Target, the biotin carboxyl carrier protein subunit of acetyl-CoA carboxylase from Actinomycetes: MSSTLQAVTSDIPALVQEVMAEKGRRVSEGDILLILEAMKMEIPVFAETDGYVAEVHVGAGDLVREEQTVITLAT

Starting design, a 91-residue minibinder: SRAARRLKAELERLYDAFIKLVGGGTDIMAQLADNLTRAIELGNKKLAKVSFKNISKFVRFEAKKISSEKARRLMRLVRELRAAFEDFLNQ

Folding the sequences together gives this model.
């Protein structure tokens, strides 16, 4: 079986508010993988393709940097 | 500012069209529209860019689920919003 790994990154420095993604779970395009917080604004991070969660790199309460990989999807 | 008012007006046009043409996702679309509006009011260009990108992505995801005619109308409005957004950023 062949799959492509896709990095899901944060576009801004932020606090991870909640992580919905779970390693091994299937996701569909448009699913919310996690919610970031910046300037008291909740910012959803979407799955951009169908696939499954290969790895979750962050948890609630973590600070993330711009362009930091937060989730790896297998598509 | 005049650019900010135009951007908000284009956002309202897209939001109204989304509600009329798409049968779901209205809670998420409302949140995304509010995020962009607040980012504009805060004057935070990075937050505004992230907020605009999320709107563009979400509308594209939903446009794949409706007729091609309705999808073309929505994506035209996304392009108009993008133009207003770029003008806003260049102020």
């Amino acid at each position: 079986m062949s799959s492509t790994l896709q990095a899901v990154t944060s576009d801004i420095p932020a606090l991870v508010q909640e992580v919905m993604a779970e390693k091994g779970r299937r996701v569909s395009e448009g699913d919310i993988l996690l919610i970031l917080e910046a300037m008291k604004m909740e910012i959803p991070v979407f799955a951009e393709t169908d696939g499954y969660v290969a790895e979750v790199h962050v948890g609630a309460g973590d600070l993330v940097r711009e362009e930091q990989t937060v989730i790896t999807l297998a598509t | 500012s005049r650019a900010a008012r135009r951007l908000k007006a284009e956002l309202e046009r897209l939001y109204d069209a989304f509600i009329k043409l798409v049968g779901g996702g209205t809670d998420i679309m409302a949140q995304l529209a509010d995020n962009l509006t607040r980012a504009i009011e805060l004057g935070n260009k990075k937050l505004a860019k992230v907020s605009f990108k999320n709107i563009s992505k979400f509308v594209r995801f939903e446009a794949k689920k409706i007729s091609s005619e309705k999808a073309r109308r929505l994506m035209r409005l996304v392009r108009e919003l993008r133009a207003a957004f770029e003008d806003f950023l260049n102020q």

The site centred on the target's strand residues M41, E42, I43, P44 and F46. Loops bordered them with hydrophobic I12 and M39 and with acidic D11, E29, E48 and E66. The binder met this surface with helices 2 and 3. All structures here were computed, as was every verdict on whether a mutation strengthened, weakened or preserved binding; nothing was measured.

## Variant 1: Q31L

For the binder carrying Q31L, predicted association with the target was disfavored relative to the running best, the starting design. Q31, on helix 2, had only grazed the target's E42 and P44. Leucine instead packed against target D11 and I12, with the binder in a different pose. The new contacts thus belonged to another arrangement, apparently a poorer one.

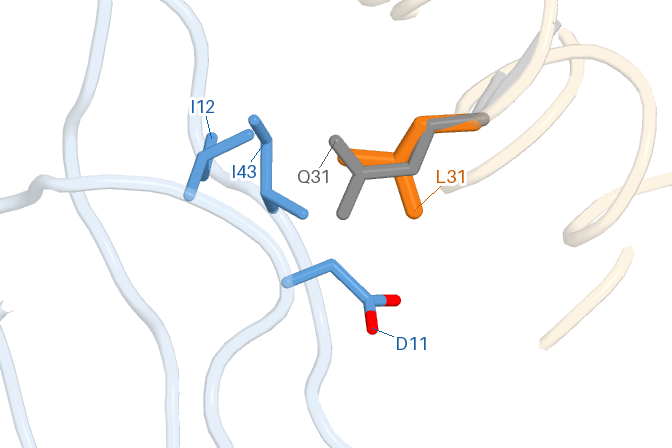
Q31L near target D11, I12 and I43, with the old binder laid onto the new pose; in close-ups, old side chains are gray, new ones orange and target residues blue. Here and below, any dashes link polar atoms that lie close in one sampled model; some don't hold up in repeat predictions, and the text doesn't count them.

## Variant 2: N54I and F61S

With N54I and F61S together, computed binding showed a large loss against the running best. On helix 3, isoleucine kept N54's packing on target F46 but could not hydrogen-bond to the target's P44 backbone. F61 had covered target E29, G30, F46 and E48, whereas little serine made no lasting contact. Either mutation, or both, could have caused the loss.

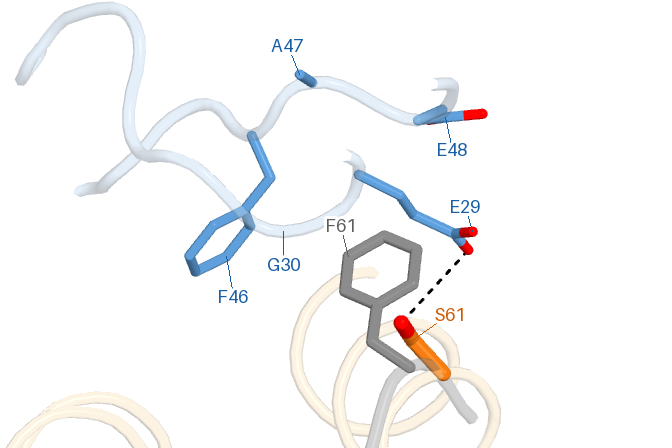
F61S beside target E29, G30, F46, A47 and E48.

## Variant 3: L47M

The binder bearing L47M was predicted to fall far short of the running best. L47, on helix 3, had nestled against the target's M39, M41 and I43. With methionine the complex could not be modelled reliably, leaving no new contacts to read. This hydrophobic patch may depend on leucine's particular shape.

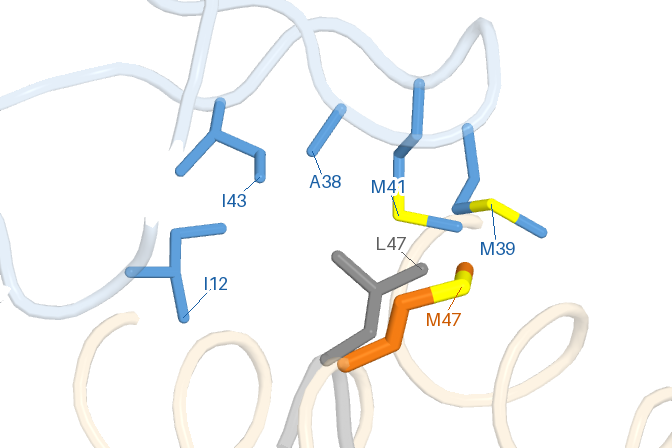
L47M laid onto the earlier pose, with target I12, A38, M39, M41 and I43.

## Variant 4: L32Y and L47I

The pair L32Y and L47I was flagged for a large predicted affinity loss. Tyrosine, on helix 2, kept L32's packing on target P44 and F46 and hydrogen-bonded to the P44 backbone. Meanwhile binder N54 lost that same bond and its F46 contact, suggesting that tyrosine displaced it. Isoleucine at 47 touched target M39 and M41 but no longer I43. The binder's I28 and Q31 gained packing, while its K64 lost a salt bridge to target E29. Neither mutation could be singled out.

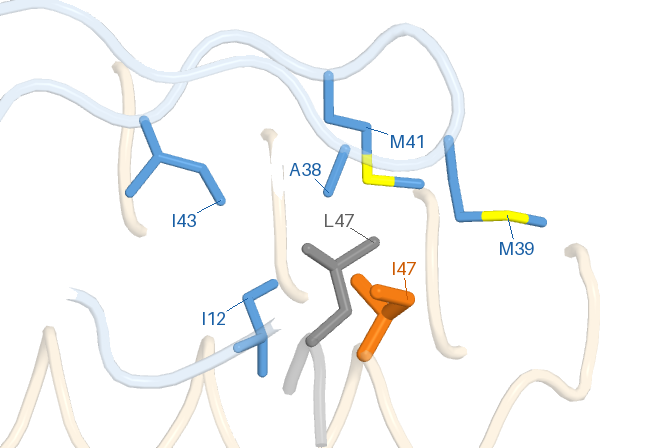
L47I among target I12, A38, M39, M41 and I43.

## Variant 5: L32I and N35W

By the model's reckoning, the variant with L32I and N35W was a much weaker binder than the running best. Both positions lay on helix 2. Isoleucine retained target F46 but lost P44. Tryptophan still packed on target M41, but lacked N35's hydrogen bond to the target's E42 backbone. Each mutation gave up a hold on the strand, and both may have mattered.

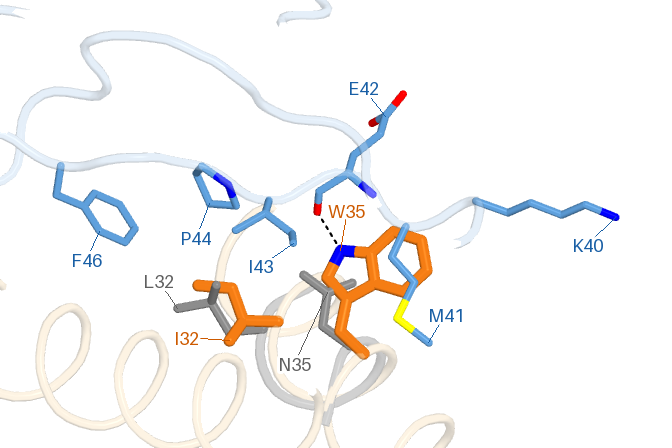
N35W and L32I along target K40, M41, E42, I43, P44 and F46.

## Variant 6: F61K

The binder with F61K was predicted to underperform the running best by a wide margin. Of the target residues that phenylalanine had covered, lysine touched only G30, and it formed no salt bridge with nearby E29 or E48. Binder F58 also lost target F46, although binder R38 gained M41. Despite its acidic neighbours, this spot seemed to need a broad nonpolar surface more than a positive charge.

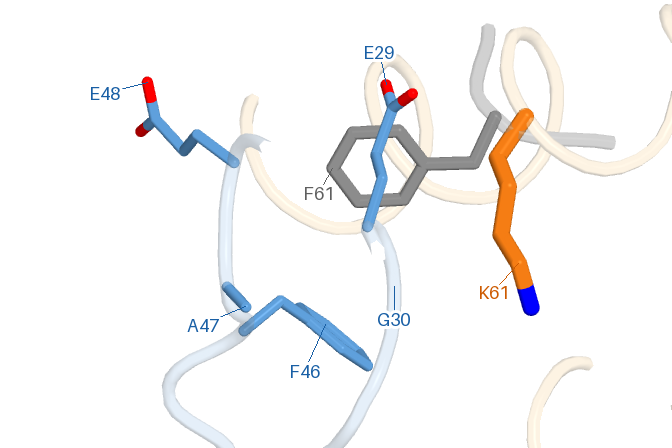
F61K beside target E29, G30, F46, A47 and E48.

## Variant 7: K53E and F61E

For the binder carrying K53E and F61E, predicted association was strongly disfavored. K53, on helix 3, had formed a salt bridge with target D11, and F61 had lain against target E29 and E48. No trustworthy pose emerged for the variant. Both mutations would put acid beside acid, making repulsion plausible, though removal of the ring could also have contributed.

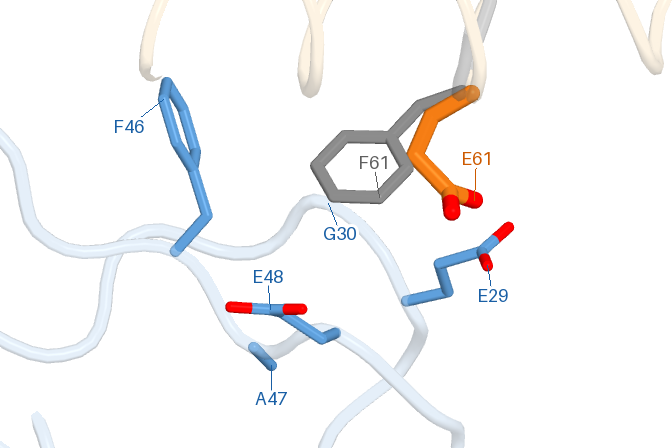
F61E laid onto the earlier pose, with target E29, G30, F46, A47 and E48.

## Variant 8: G43K and L47M

With G43K and L47M, computed binding fell far below the running best. The binder's G43 sat in a loop without persistent target contact, and the variant's placement was uncertain. L47M alone had already produced such a result, so the pair showed only that lysine did not rescue it.

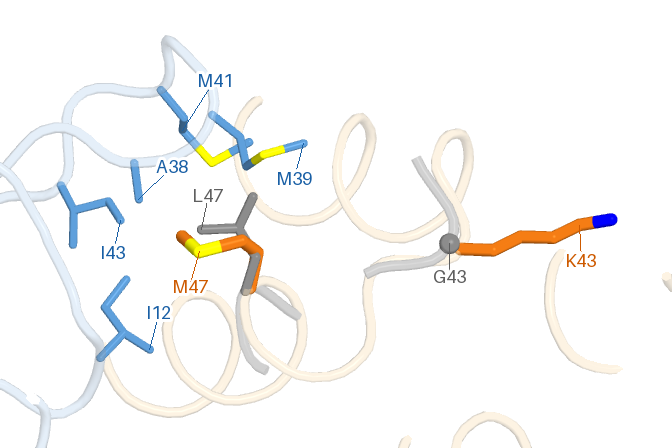
L47M and G43K laid onto the earlier pose, with target I12, A38, M39, M41 and I43.

## Variant 9: A39S and F58Y

The binder bearing A39S and F58Y outperformed the running best in the prediction. Serine on helix 2 merely brushed target M41, as alanine had. Tyrosine on helix 3 packed on target F46, as phenylalanine had. Elsewhere, binder R38 gained target M41 and binder L42 gained target M39. That packing may have helped, but the mutated residues' own contacts did not explain the gain. Both mutations were carried forward in the new running best.

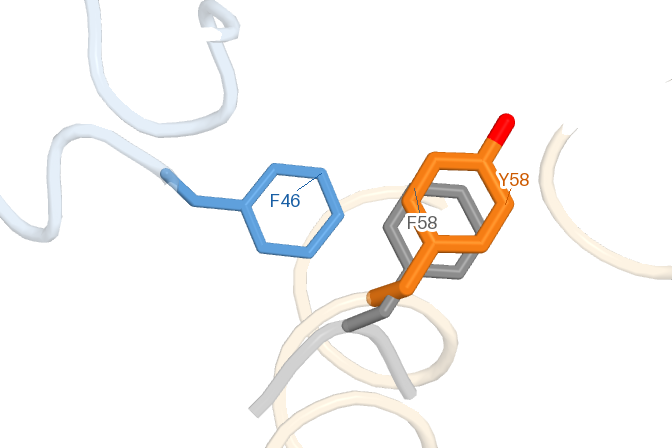
F58Y against target F46.

## Variant 10: Q31L

On this new background, Q31L was flagged for a large predicted affinity loss. Glutamine had made only a glancing contact with target E42; leucine packed on target D11, I12 and I43, again in a changed pose. The repetition suggested that a hydrophobic side chain here encouraged a less favorable docking.

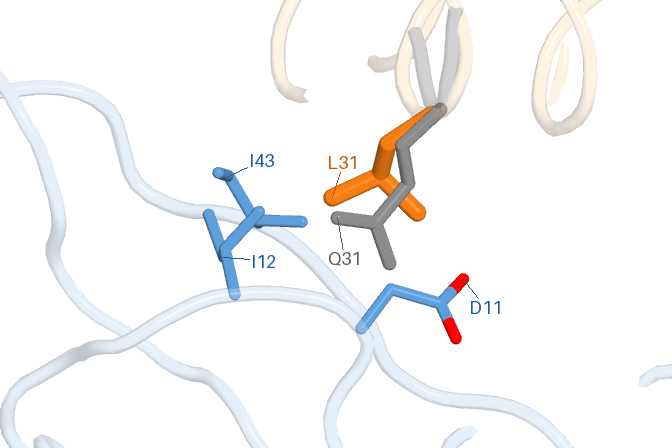
Q31L near target D11, I12 and I43, with the old binder laid onto the new pose.

## Variant 11: S51Y

By the model's reckoning, the S51Y variant was a stronger binder than the running best. S51, on helix 3, had made no stable target contact. Tyrosine reached the strand, packing on target E42 and I43 and hydrogen-bonding to the E42 backbone. Binder V50 traded target D11 for I43, and binder L42 lost target M39. A long aromatic side chain with a polar tip probably filled unused space while satisfying an exposed backbone group. S51Y joined the running best.

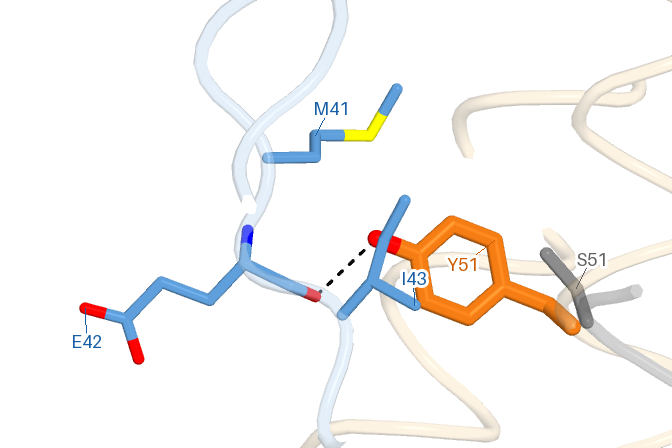
S51Y beside target M41, E42 and I43.

## Variant 12: F61I

The binder with F61I was predicted to underperform the running best. Isoleucine kept the target's E29 and G30 but lost F46 and E48. Though hydrophobic, it was apparently too short to span the patch.

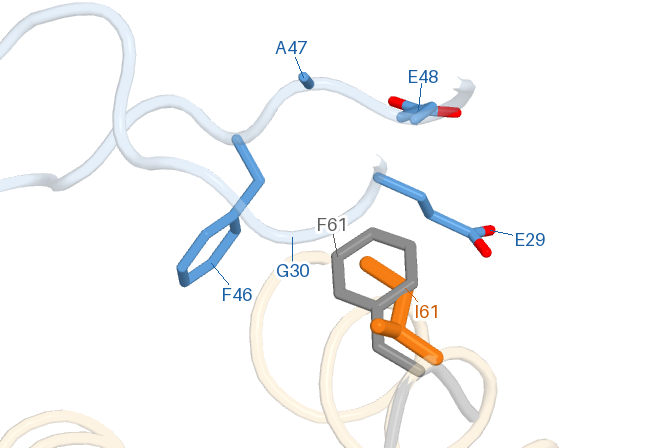
F61I beside target E29, G30, F46, A47 and E48.

## Variant 13: N54L

For the binder carrying N54L, predicted association was on par with the running best. Leucine gave up the hydrogen bond to the target's P44 backbone but packed on both P44 and F46, while binder Y51 shifted its packing from target E42 to M41. Nonpolar contact seemed to compensate for the bond. N54 was retained.

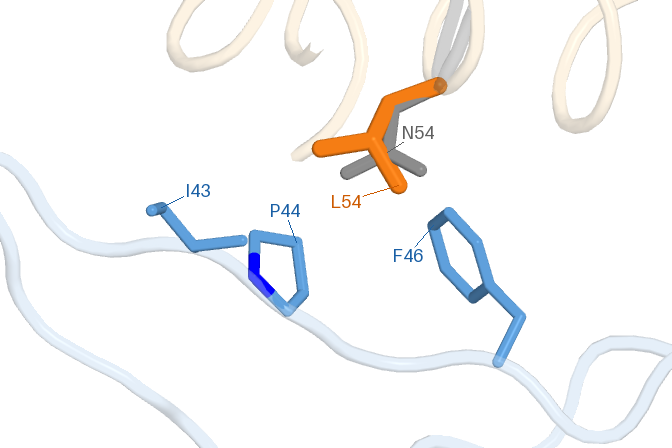
N54L near target I43, P44 and F46.

## Variant 14: F61M

For F61M, computed binding showed a loss relative to the running best. Methionine reached the same target residues as phenylalanine, and binder Y51 gained target M41, so the contacts alone did not explain it. A flat, rigid ring may fit more closely, and lose less freedom on binding, than a flexible chain.

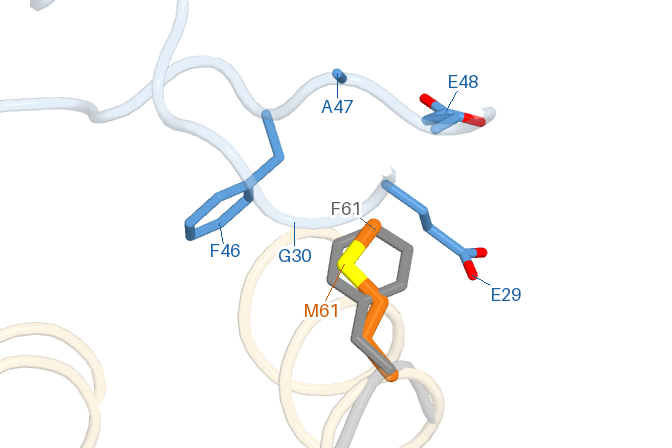
F61M beside target E29, G30, F46, A47 and E48.

## Variant 15: I28L

The binder bearing I28L was predicted to perform like the running best. Both side chains packed on target F46 from helix 2, suggesting that the exact branching mattered little here. I28 stayed.

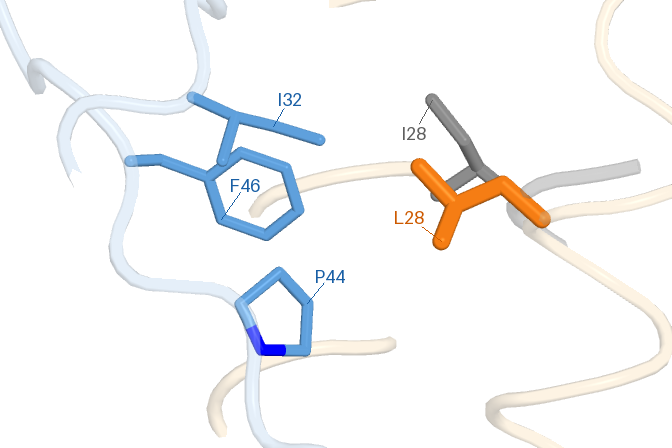
I28L near target I32, P44 and F46.

## Variant 16: K57E

K57E was flagged for a large predicted affinity loss. K57, on helix 3, had packed against target E48 and formed a salt bridge with it. Glutamate put a like charge close to E48, and binder F61 lost that residue too, although binder Y51 gained target M41. Turning attraction into repulsion was the likely cause.

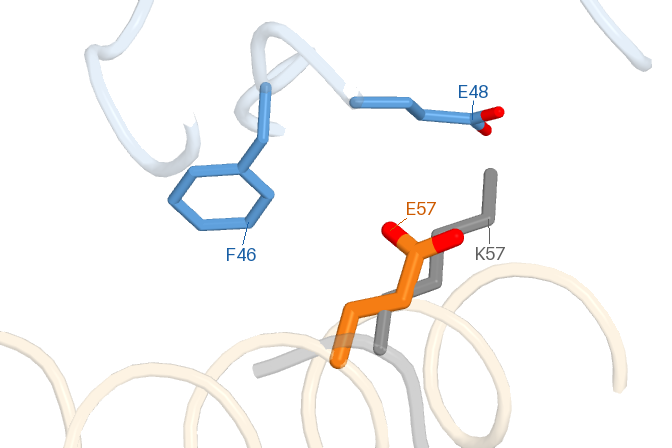
K57E near target F46 and E48.

## The final design

The best design overall carried A39S, S51Y and F58Y: SRAARRLKAELERLYDAFIKLVGGGTDIMAQLADNLTRSIELGNKKLAKVYFKNISKYVRFEAKKISSEKARRLMRLVRELRAAFEDFLNQ

It was predicted to bind far better than the start, with a confidently modelled interface.

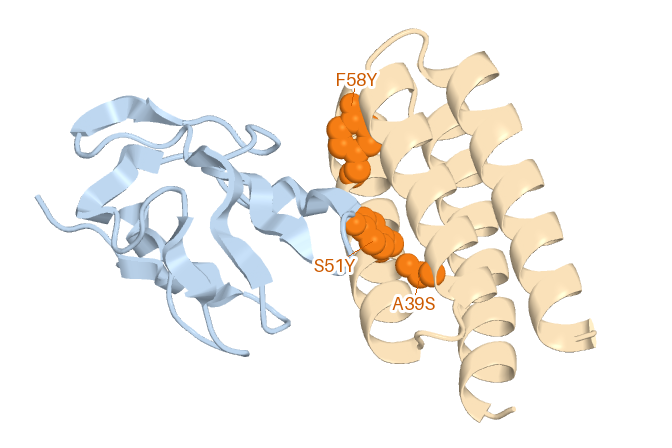
The final complex, with the target pale blue, the binder pale orange and side chains that differ from the start as orange spheres.

## What the target wanted

The predictions favored hydrophobic cover over the target's strand. Binder L47 lay on target M39 and M41, and binder L32 on P44. The binder's I28, Y58 and F61 gathered around target F46. Position 61 preferred phenylalanine to isoleucine, methionine or lysine, whereas positions 28 and 54 tolerated leucine. Tyrosine at 51 added both packing and a backbone hydrogen bond. S39 and Y58 were favored as a pair, their separate contributions unknown.

Around this centre, the binder's K46, K53, K57 and K64 paired with the target's E66, D11, E48 and E29, respectively, though only K57 was tested alone. The predictions argued against acids facing this rim, methionine at binder position 47, and leucine in place of binder Q31, which in the final design hydrogen-bonded to target E42.